# Mutating a minibinder against an Enterococcus GIY-YIG nuclease

The target is a GIY-YIG nuclease family protein from Enterococcus, or possibly one domain of it. Its binding site is a largely helical surface of leucines, cysteines and aromatic residues, bordered by charged side chains.

Target sequence: MNPNKEFLKNKANALPEKPGVYLMKDQHNEVLYVGKAKSLKQRVVSYFRKNQQHANKVLRLVYNVVDFETIETDTELDALLLECRLIQAFHPIYNRQMNHSANYCFVDLTNHSFTITQTPQIGSYGPFRQTKNCLCCFNYCQKRFNCRLSTN

Starting binder: SSIKKRAEKMAEVVQEFIDKSKSPKHKRDLKRFYKEMDKVIKEGDEEERKQVFVDGFITMMYVSQ

Here is the predicted structure of the unmutated complex.
């Protein structure tokens, strides 16, 4: 049981119903997880609601969280872009653990190459939910930008 | 070609999505992003240009959902 759960629940209920990004933190002020929301209040409250059924990975995250920080954005797109930059800046352990799925892809960009991959490296952009839309965007980018697809 | 040229080509793609969009919300979001991307292409350094190119890819996925 997380001893800070009542504190976190109360703090989450005070959040605005606005788009933005949240950073979950441990007792050492290290960023454990970065996520985005259409509504900060609704999304963050859902982590700490009593009797909420969570996947095991989410349960481990919630168990270790002692505080969180939020950044409100003007749009959902701004939240998505900011989330990506914060994940790249912090490399949070629970983002890495939750991203080892065939349902996600990453982008590697250098001055000489543009590659979409399922195997992230340090400096990779992502994760992006791997869907038909992601593959469609890649095929379009292949034609337009002469990029390559790299798969496991 | 250079990352600046790649970012310029991404700006062309974003403009195409603006022109074709049937969603007022997506069109508005794309126009805001295009304005920022154009500024970064003209004034930014190499790393900023890499980031804005990737942001363009993210934006295409966002409006394609």
């Amino acid at each position: 049981m997380n001893p800070n759960k009542e504190f976190l629940k109360n703090k989450a209920n005070a959040l605005p119903e606005k788009p933005g990004v949240y950073l979950m933190k441990d007792q050492h002020n290290e960023v454990l997880y970065v996520g985005k929301a259409k509504s900060l209040k609704q999304r963050v409250v859902s982590y700490f609601r009593k009797n909420q059924q969570h996947a095991n990975k989410v349960l481990r995250l919630v168990y270790n969280v002692v505080d969180f920080e939020t950044i409100e954005t003007d749009t959902e797109l701004d939240a998505l872009l900011l989330e990506c930059r914060l994940i790249q800046a912090f490399h949070p352990i629970y983002n890495r653990q939750m991203n080892h799925s065939a349902n996600y892809c990453f982008v590697d960009l250098t001055n000489h190459s543009f590659t979409i991959t399922q195997t992230p490296q340090i400096g990779s952009y992502g994760p992006f939910r791997q869907t038909k839309n992601c593959l469609c965007c890649f095929n379009y980018c292949q034609k337009r930008f002469n990029c390559r697809l790299s798969t496991n | 070609s250079s990352i600046k040229k790649r970012a310029e080509k991404m700006a062309e793609v974003v403009q195409e999505f603006i022109d074709k969009s049937k969603s007022p919300k997506h069109k508005r979001d794309l126009k805001r992003f295009y304005k920022e991307m154009d500024k970064v292409i003209k004034e930014g350094d190499e790393e900023e240009r890499k980031q804005v190119f990737v942001d363009g890819f993210i934006t295409m996925m966002y409006v394609s959902q």

The binder had three helices and 65 residues, so every residue numbered higher than that belongs to the target. A script chose the mutations, and each candidate was compared with the template, meaning the best design so far. All structures and effects on binding came from a predictive model, and none was measured.

## F17→L

F17→L was predicted to leave binding about the same. The phenylalanine in helix 1 had only grazed Y140, and leucine made no lasting contact, so there was probably little to lose. The template stayed.

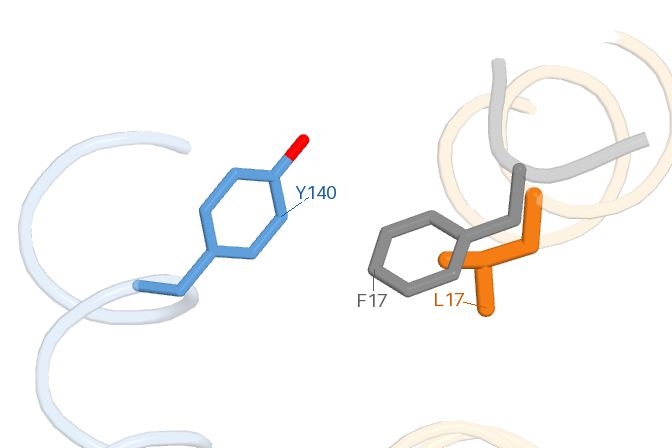
F17→L near Y140, with the old side chain in gray, the new one in orange and target residues in blue. Only one of the repeated predictions is pictured each time, with dashes for its possible hydrogen bonds; a bond that most other predictions lack is treated as absent in the text.

## E16→W

E16→W was predicted to weaken binding and was dropped. The glutamate in helix 1 had hydrogen-bonded to Y140 and formed a salt bridge with R144. Tryptophan cannot supply that negative charge, a likely cause, although the model could not place this candidate reliably.

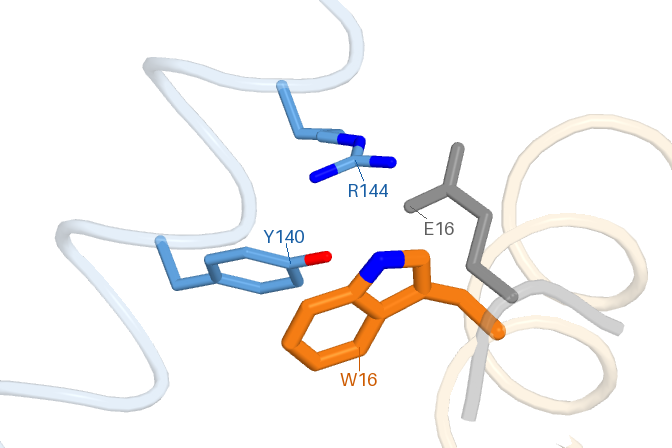
E16→W with the target's Y140 and R144.

## E46→Y/K50→L/Q51→Y/T59→L

These helix 3 mutations were expected to reduce affinity sharply and were discarded. E46 and K50 had made no consistent contact, while Q51 had rested on R85 and T59 on L77. Larger side chains at the latter positions may have crowded the interface, but the modelled complex was too uncertain to tell.

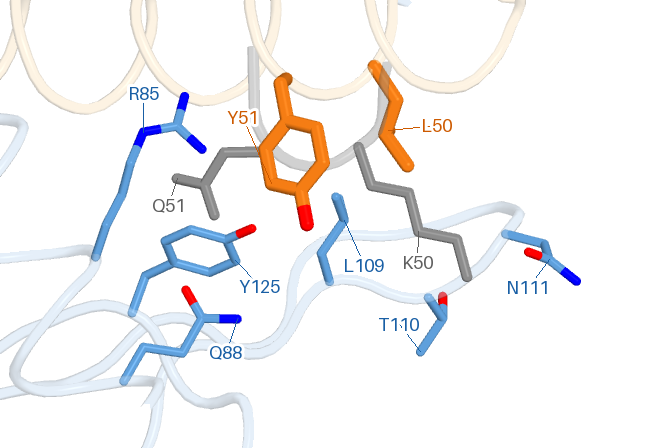
Q51→Y and K50→L with R85, L109 and Y125.

## D29→S/F57→W/Y62→I

By the model, this candidate was far less likely to bind, and it was set aside. D29 had touched L77, Y62 had covered L77 and L80, and F57 had nestled among V107, F114 and C141. Tryptophan may have been too bulky there, though no dependable structure emerged to single out a cause.

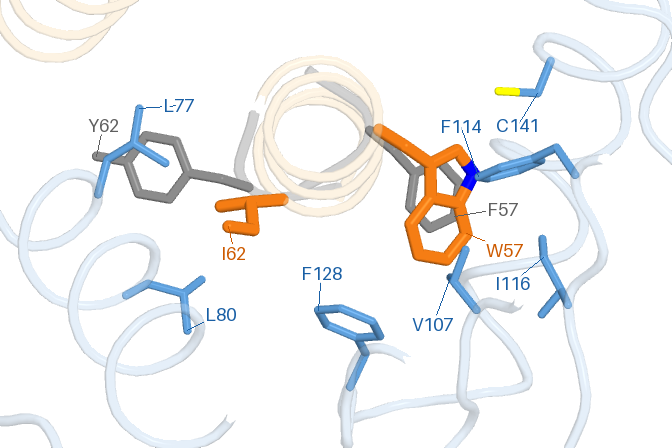
F57→W and Y62→I with L77, L80, V107, F114 and C141.

## R6→L

R6→L was predicted to improve binding and became the template. Arginine in helix 1 had leaned on H112, whereas leucine only skimmed L109, T110, N111 and C147. Elsewhere, D29 reached T75, F57 reached C134 and M60 reached Y140. The smaller, uncharged side chain may have let the whole binder settle more closely.

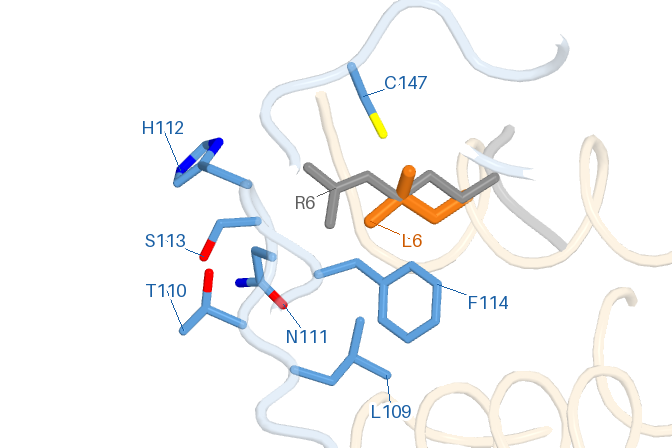
R6→L with L109, T110, N111, H112 and C147.

## F53→Y

F53→Y was predicted to destabilize the complex and was not kept. In helix 3, tyrosine retained F114 and F145 and hydrogen-bonded to the H112 backbone, but lost L109. F57 also came away from C134 and C137. Accommodating a hydroxyl in this nonpolar spot seemingly cost more than the new bond repaid.

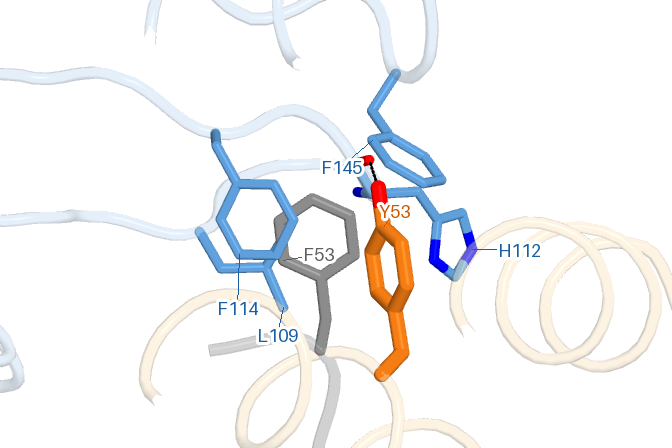
F53→Y with L109, H112, F114 and F145.

## K9→L/M60→I/Y62→W

No real change in affinity was expected from this trio, so the template stood. L9 still lay against F145 but lacked lysine's hydrogen bond to its backbone. I60 kept C137 while losing Y140 and C141, and W62 covered L77 and L80 as tyrosine had. Gains and losses may have cancelled.

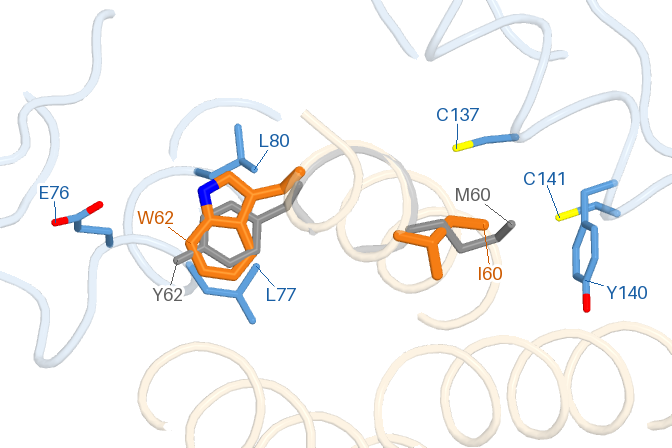
Y62→W and M60→I with L77, L80, C137, Y140 and C141.

## V54→I

Predicted binding hardly moved with V54→I, which was not carried forward. The extra carbon let this helix 3 residue reach L109 as well as Y125, but F57 lost C141, apparently an even trade.

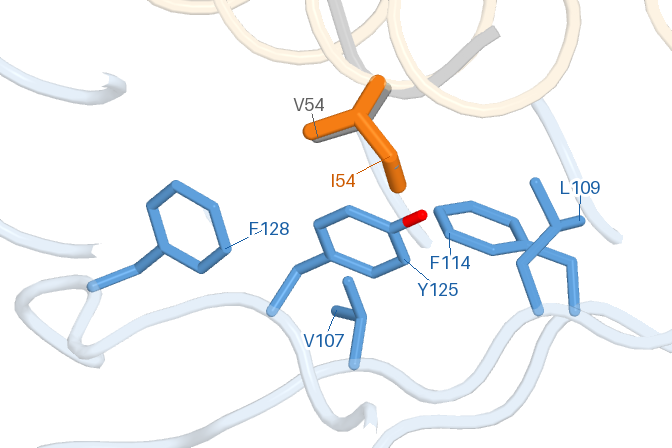
V54→I with L109, F114 and Y125.

## K9→R/V13→M/Q51→H/M61→Q

This set was predicted to impair binding and was rejected. R9 stayed on F145, M13 exchanged R144 for C141, and H51 remained against R85. The clearest loss was in helix 3, where M61 had touched F128, C134 and C137 but glutamine held only C134. A polar amide probably suited that hydrophobic patch poorly, though it was not tested alone.

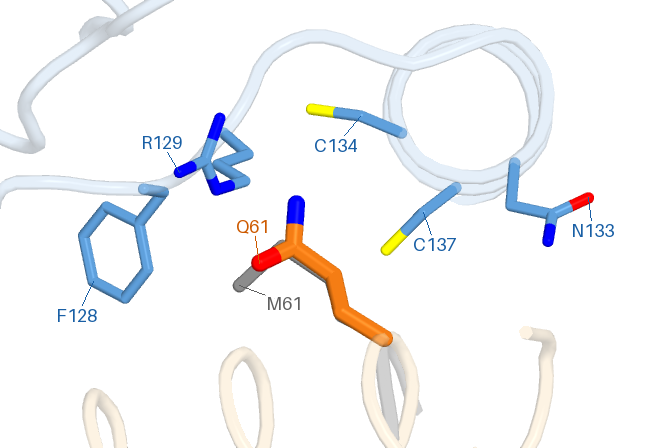
M61→Q with F128, N133, C134 and C137.

## K9→L/F17→L/L30→M/M61→F

Together, these mutations were expected to enhance affinity, and all entered the template. L9 extended from F145 to R148 and L149, and the binder's E12 gained a salt bridge with R148. F61 covered the same nonpolar patch as methionine, perhaps more snugly with its rigid ring, but lost a backbone hydrogen bond to N133. L17 let go of Y140, and M30 brushed L77 as leucine had. No single mutation could be credited.

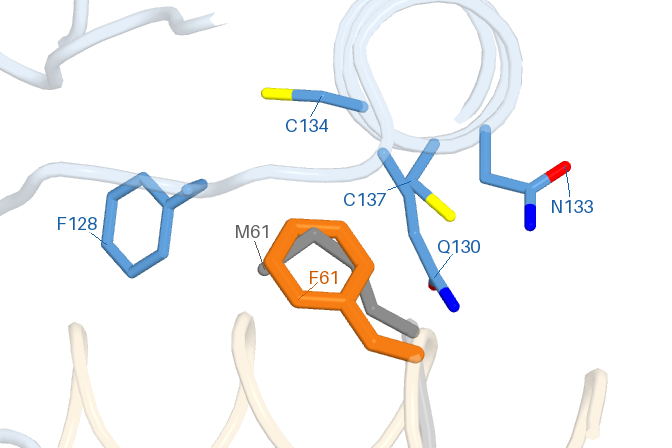
M61→F with F128, N133, C134 and C137.

## K5→H/E16→W/Y62→I/Q65→L

Binding was predicted to weaken greatly with this combination, which was discarded. W16 lay against C136, C137 and Y140, giving up the hydrogen bond and the R144 salt bridge. H5 lost L149 and I62 lost E76, while L65 picked up C136. As with E16→W alone, the result suggested that added bulk was no substitute for glutamate's polar interactions.

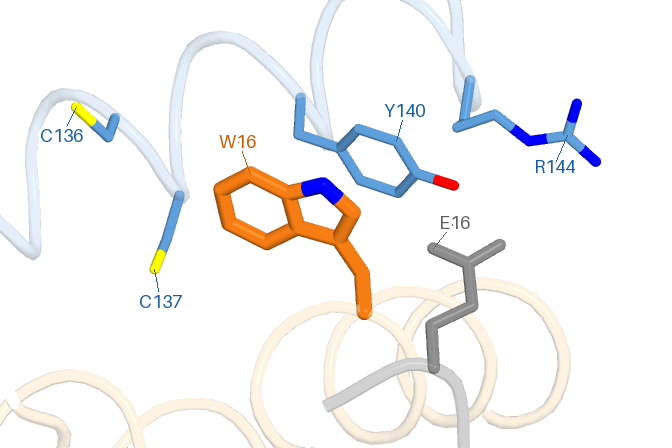
E16→W with C136, C137, Y140 and R144.

## E12→S/M30→E/V54→A

The model rated this candidate much less likely to bind, leaving the template in place. The mutations removed E12's charge partnership with R148, put an acid near L77 and shortened the side chain facing Y125. Any of these could have mattered, and the binder's position was too uncertain to distinguish them.

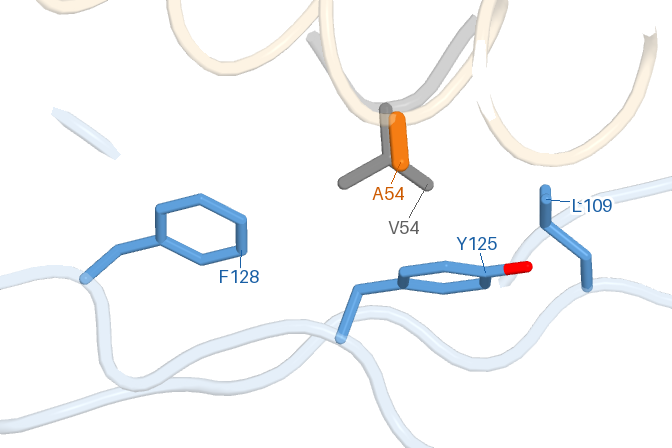
V54→A with L109, Y125 and F128.

## K50→L

K50→L was expected to reduce affinity and was dropped. Both side chains touched L109 from helix 3. Farther away, L9 lost L149 and M10 lost C141, while other contacts formed. These shifts offered no clear explanation.

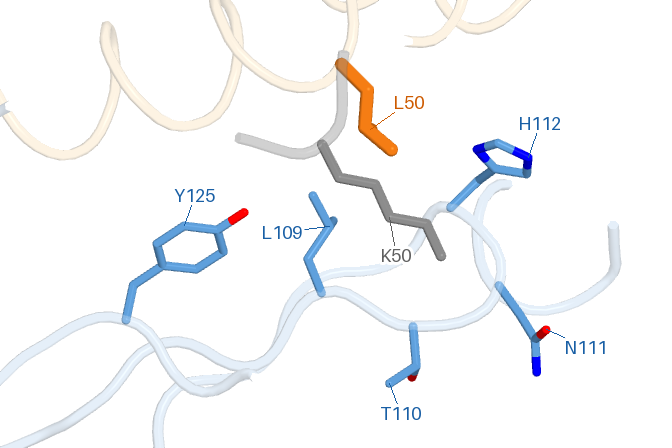
K50→L with L109, T110 and N111.

## L9→Q/K25→E/Q51→E

These mutations were predicted to impair binding, and none was kept. K25 in helix 2 had formed a salt bridge with E76, so the reversal put like charges together. Q9 kept F145 but lost R148 and L149. E51 did gain a salt bridge with R85, seemingly too little to compensate.

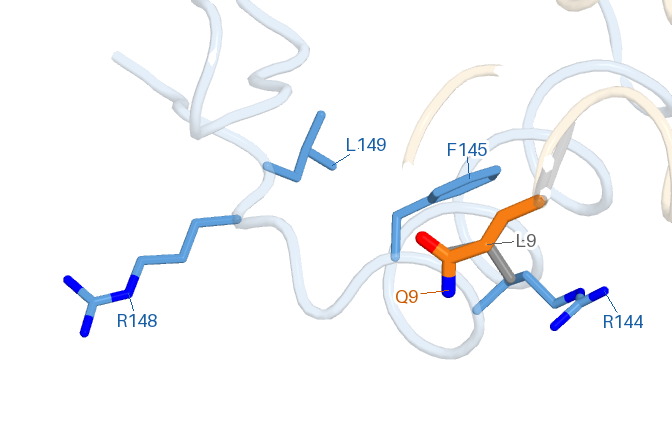
L9→Q with F145, R148 and L149.

## S1→M/K20→E/E36→K

This trio was predicted to stabilize the complex and became the template. Serine had made no regular contact, but M1 hydrogen-bonded through its backbone to H112 and rested on L149, which L9 no longer touched. E20 lost a glancing contact with Y140, and K36 came just within reach of D78. Both the terminal contacts and a positive charge near that acid may have helped.

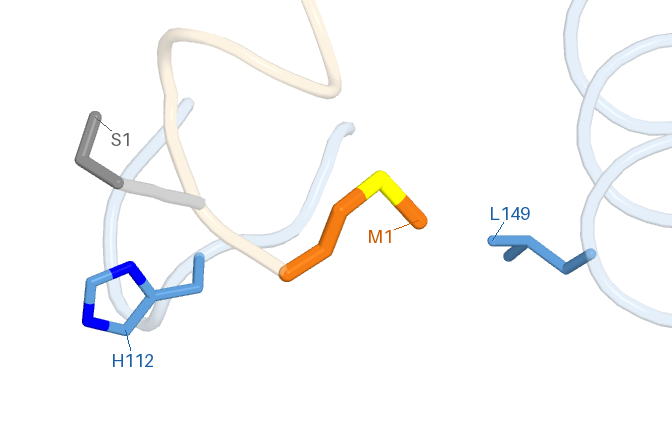
S1→M with H112 and L149, the old binder overlaid on the new pose.

## M60→I

On its own, M60→I was predicted to weaken binding and was rejected. Isoleucine kept C137 and C141 but lost Y140, as it had in the earlier combination, where companion mutations may have masked the cost. Methionine's longer, unbranched chain appeared better able to span this patch.

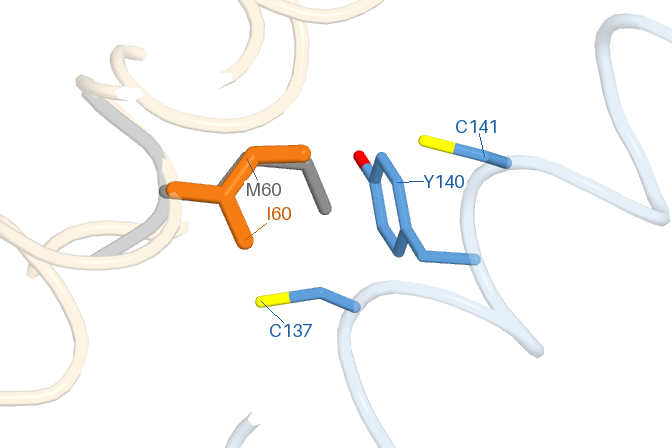
M60→I with C137, Y140 and C141.

## L6→F/E16→Q/D29→G/I58→A

A large fall in affinity was expected for this candidate, which was set aside. I58 had fitted among L80, L81, C84 and F128, while alanine reached only F128, probably leaving a cavity. Q16 hydrogen-bonded to Y140 and R144 but lacked the salt bridge. G29 lost T75 and may have loosened helix 2, and F6 traded S113 for L109. Their separate costs were unknown.

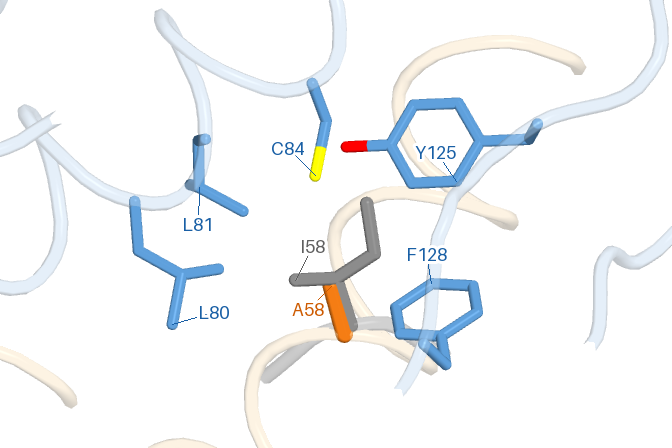
I58→A with L80, L81, C84 and F128.

## L9→Y/R32→Y/F53→I

Predicted binding was essentially unchanged by these mutations, and the template remained. Y9 kept F145 and R148, Y32 replaced a salt bridge to D74 with a hydrogen bond, and I53 held L109 and F114 but lost F145. Each new side chain thus did at least part of its predecessor's job.

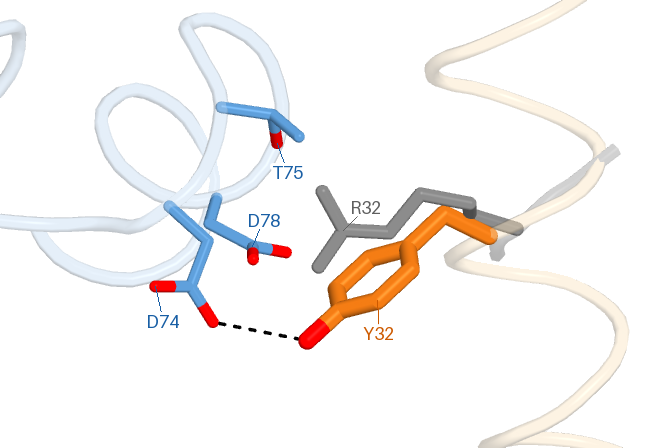
R32→Y with D74, T75 and D78.

## The final design

The best design combined S1→M/R6→L/K9→L/F17→L/K20→E/L30→M/E36→K/M61→F. It was predicted to bind far more strongly than the starting binder, with a confidently modelled interface.

Final sequence: MSIKKLAELMAEVVQELIDESKSPKHKRDMKRFYKKMDKVIKEGDEEERKQVFVDGFITMFYVSQ

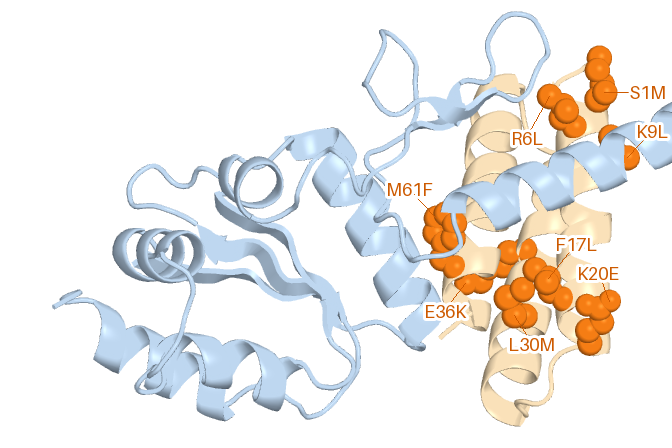
The final complex, with the target in pale blue, the binder in pale orange and side chains that differ from the start as orange spheres.

## What the predictions favor

The predictions favored a nonpolar face on binder helix 3. F53 met L109, F114 and F145, F57 sat among V107, F114 and several cysteines, and I58 fitted against L80, L81 and C84. Position 60 suited a long methionine reaching Y140, and position 61 a hydrophobic side chain over F128, C134 and C137. On helix 1, leucine was preferred to arginine at position 6, while L9 and M1 extended the nonpolar contact around F145 and L149, though both arrived with other mutations.

Around that core, the model favored complementary charges: the binder's E16 and E12 facing R144 and R148, D55 facing R85, and K25 facing E76. Positions 17 and 54 tolerated conservative swaps, and position 32 accepted tyrosine within a combination.

The single mutations to avoid, by these predictions, were E16→W, K50→L, F53→Y and M60→I. Evidence from combinations also argued, less firmly, against shrinking I58, enlarging F57, making position 61 polar or placing an acid opposite E76.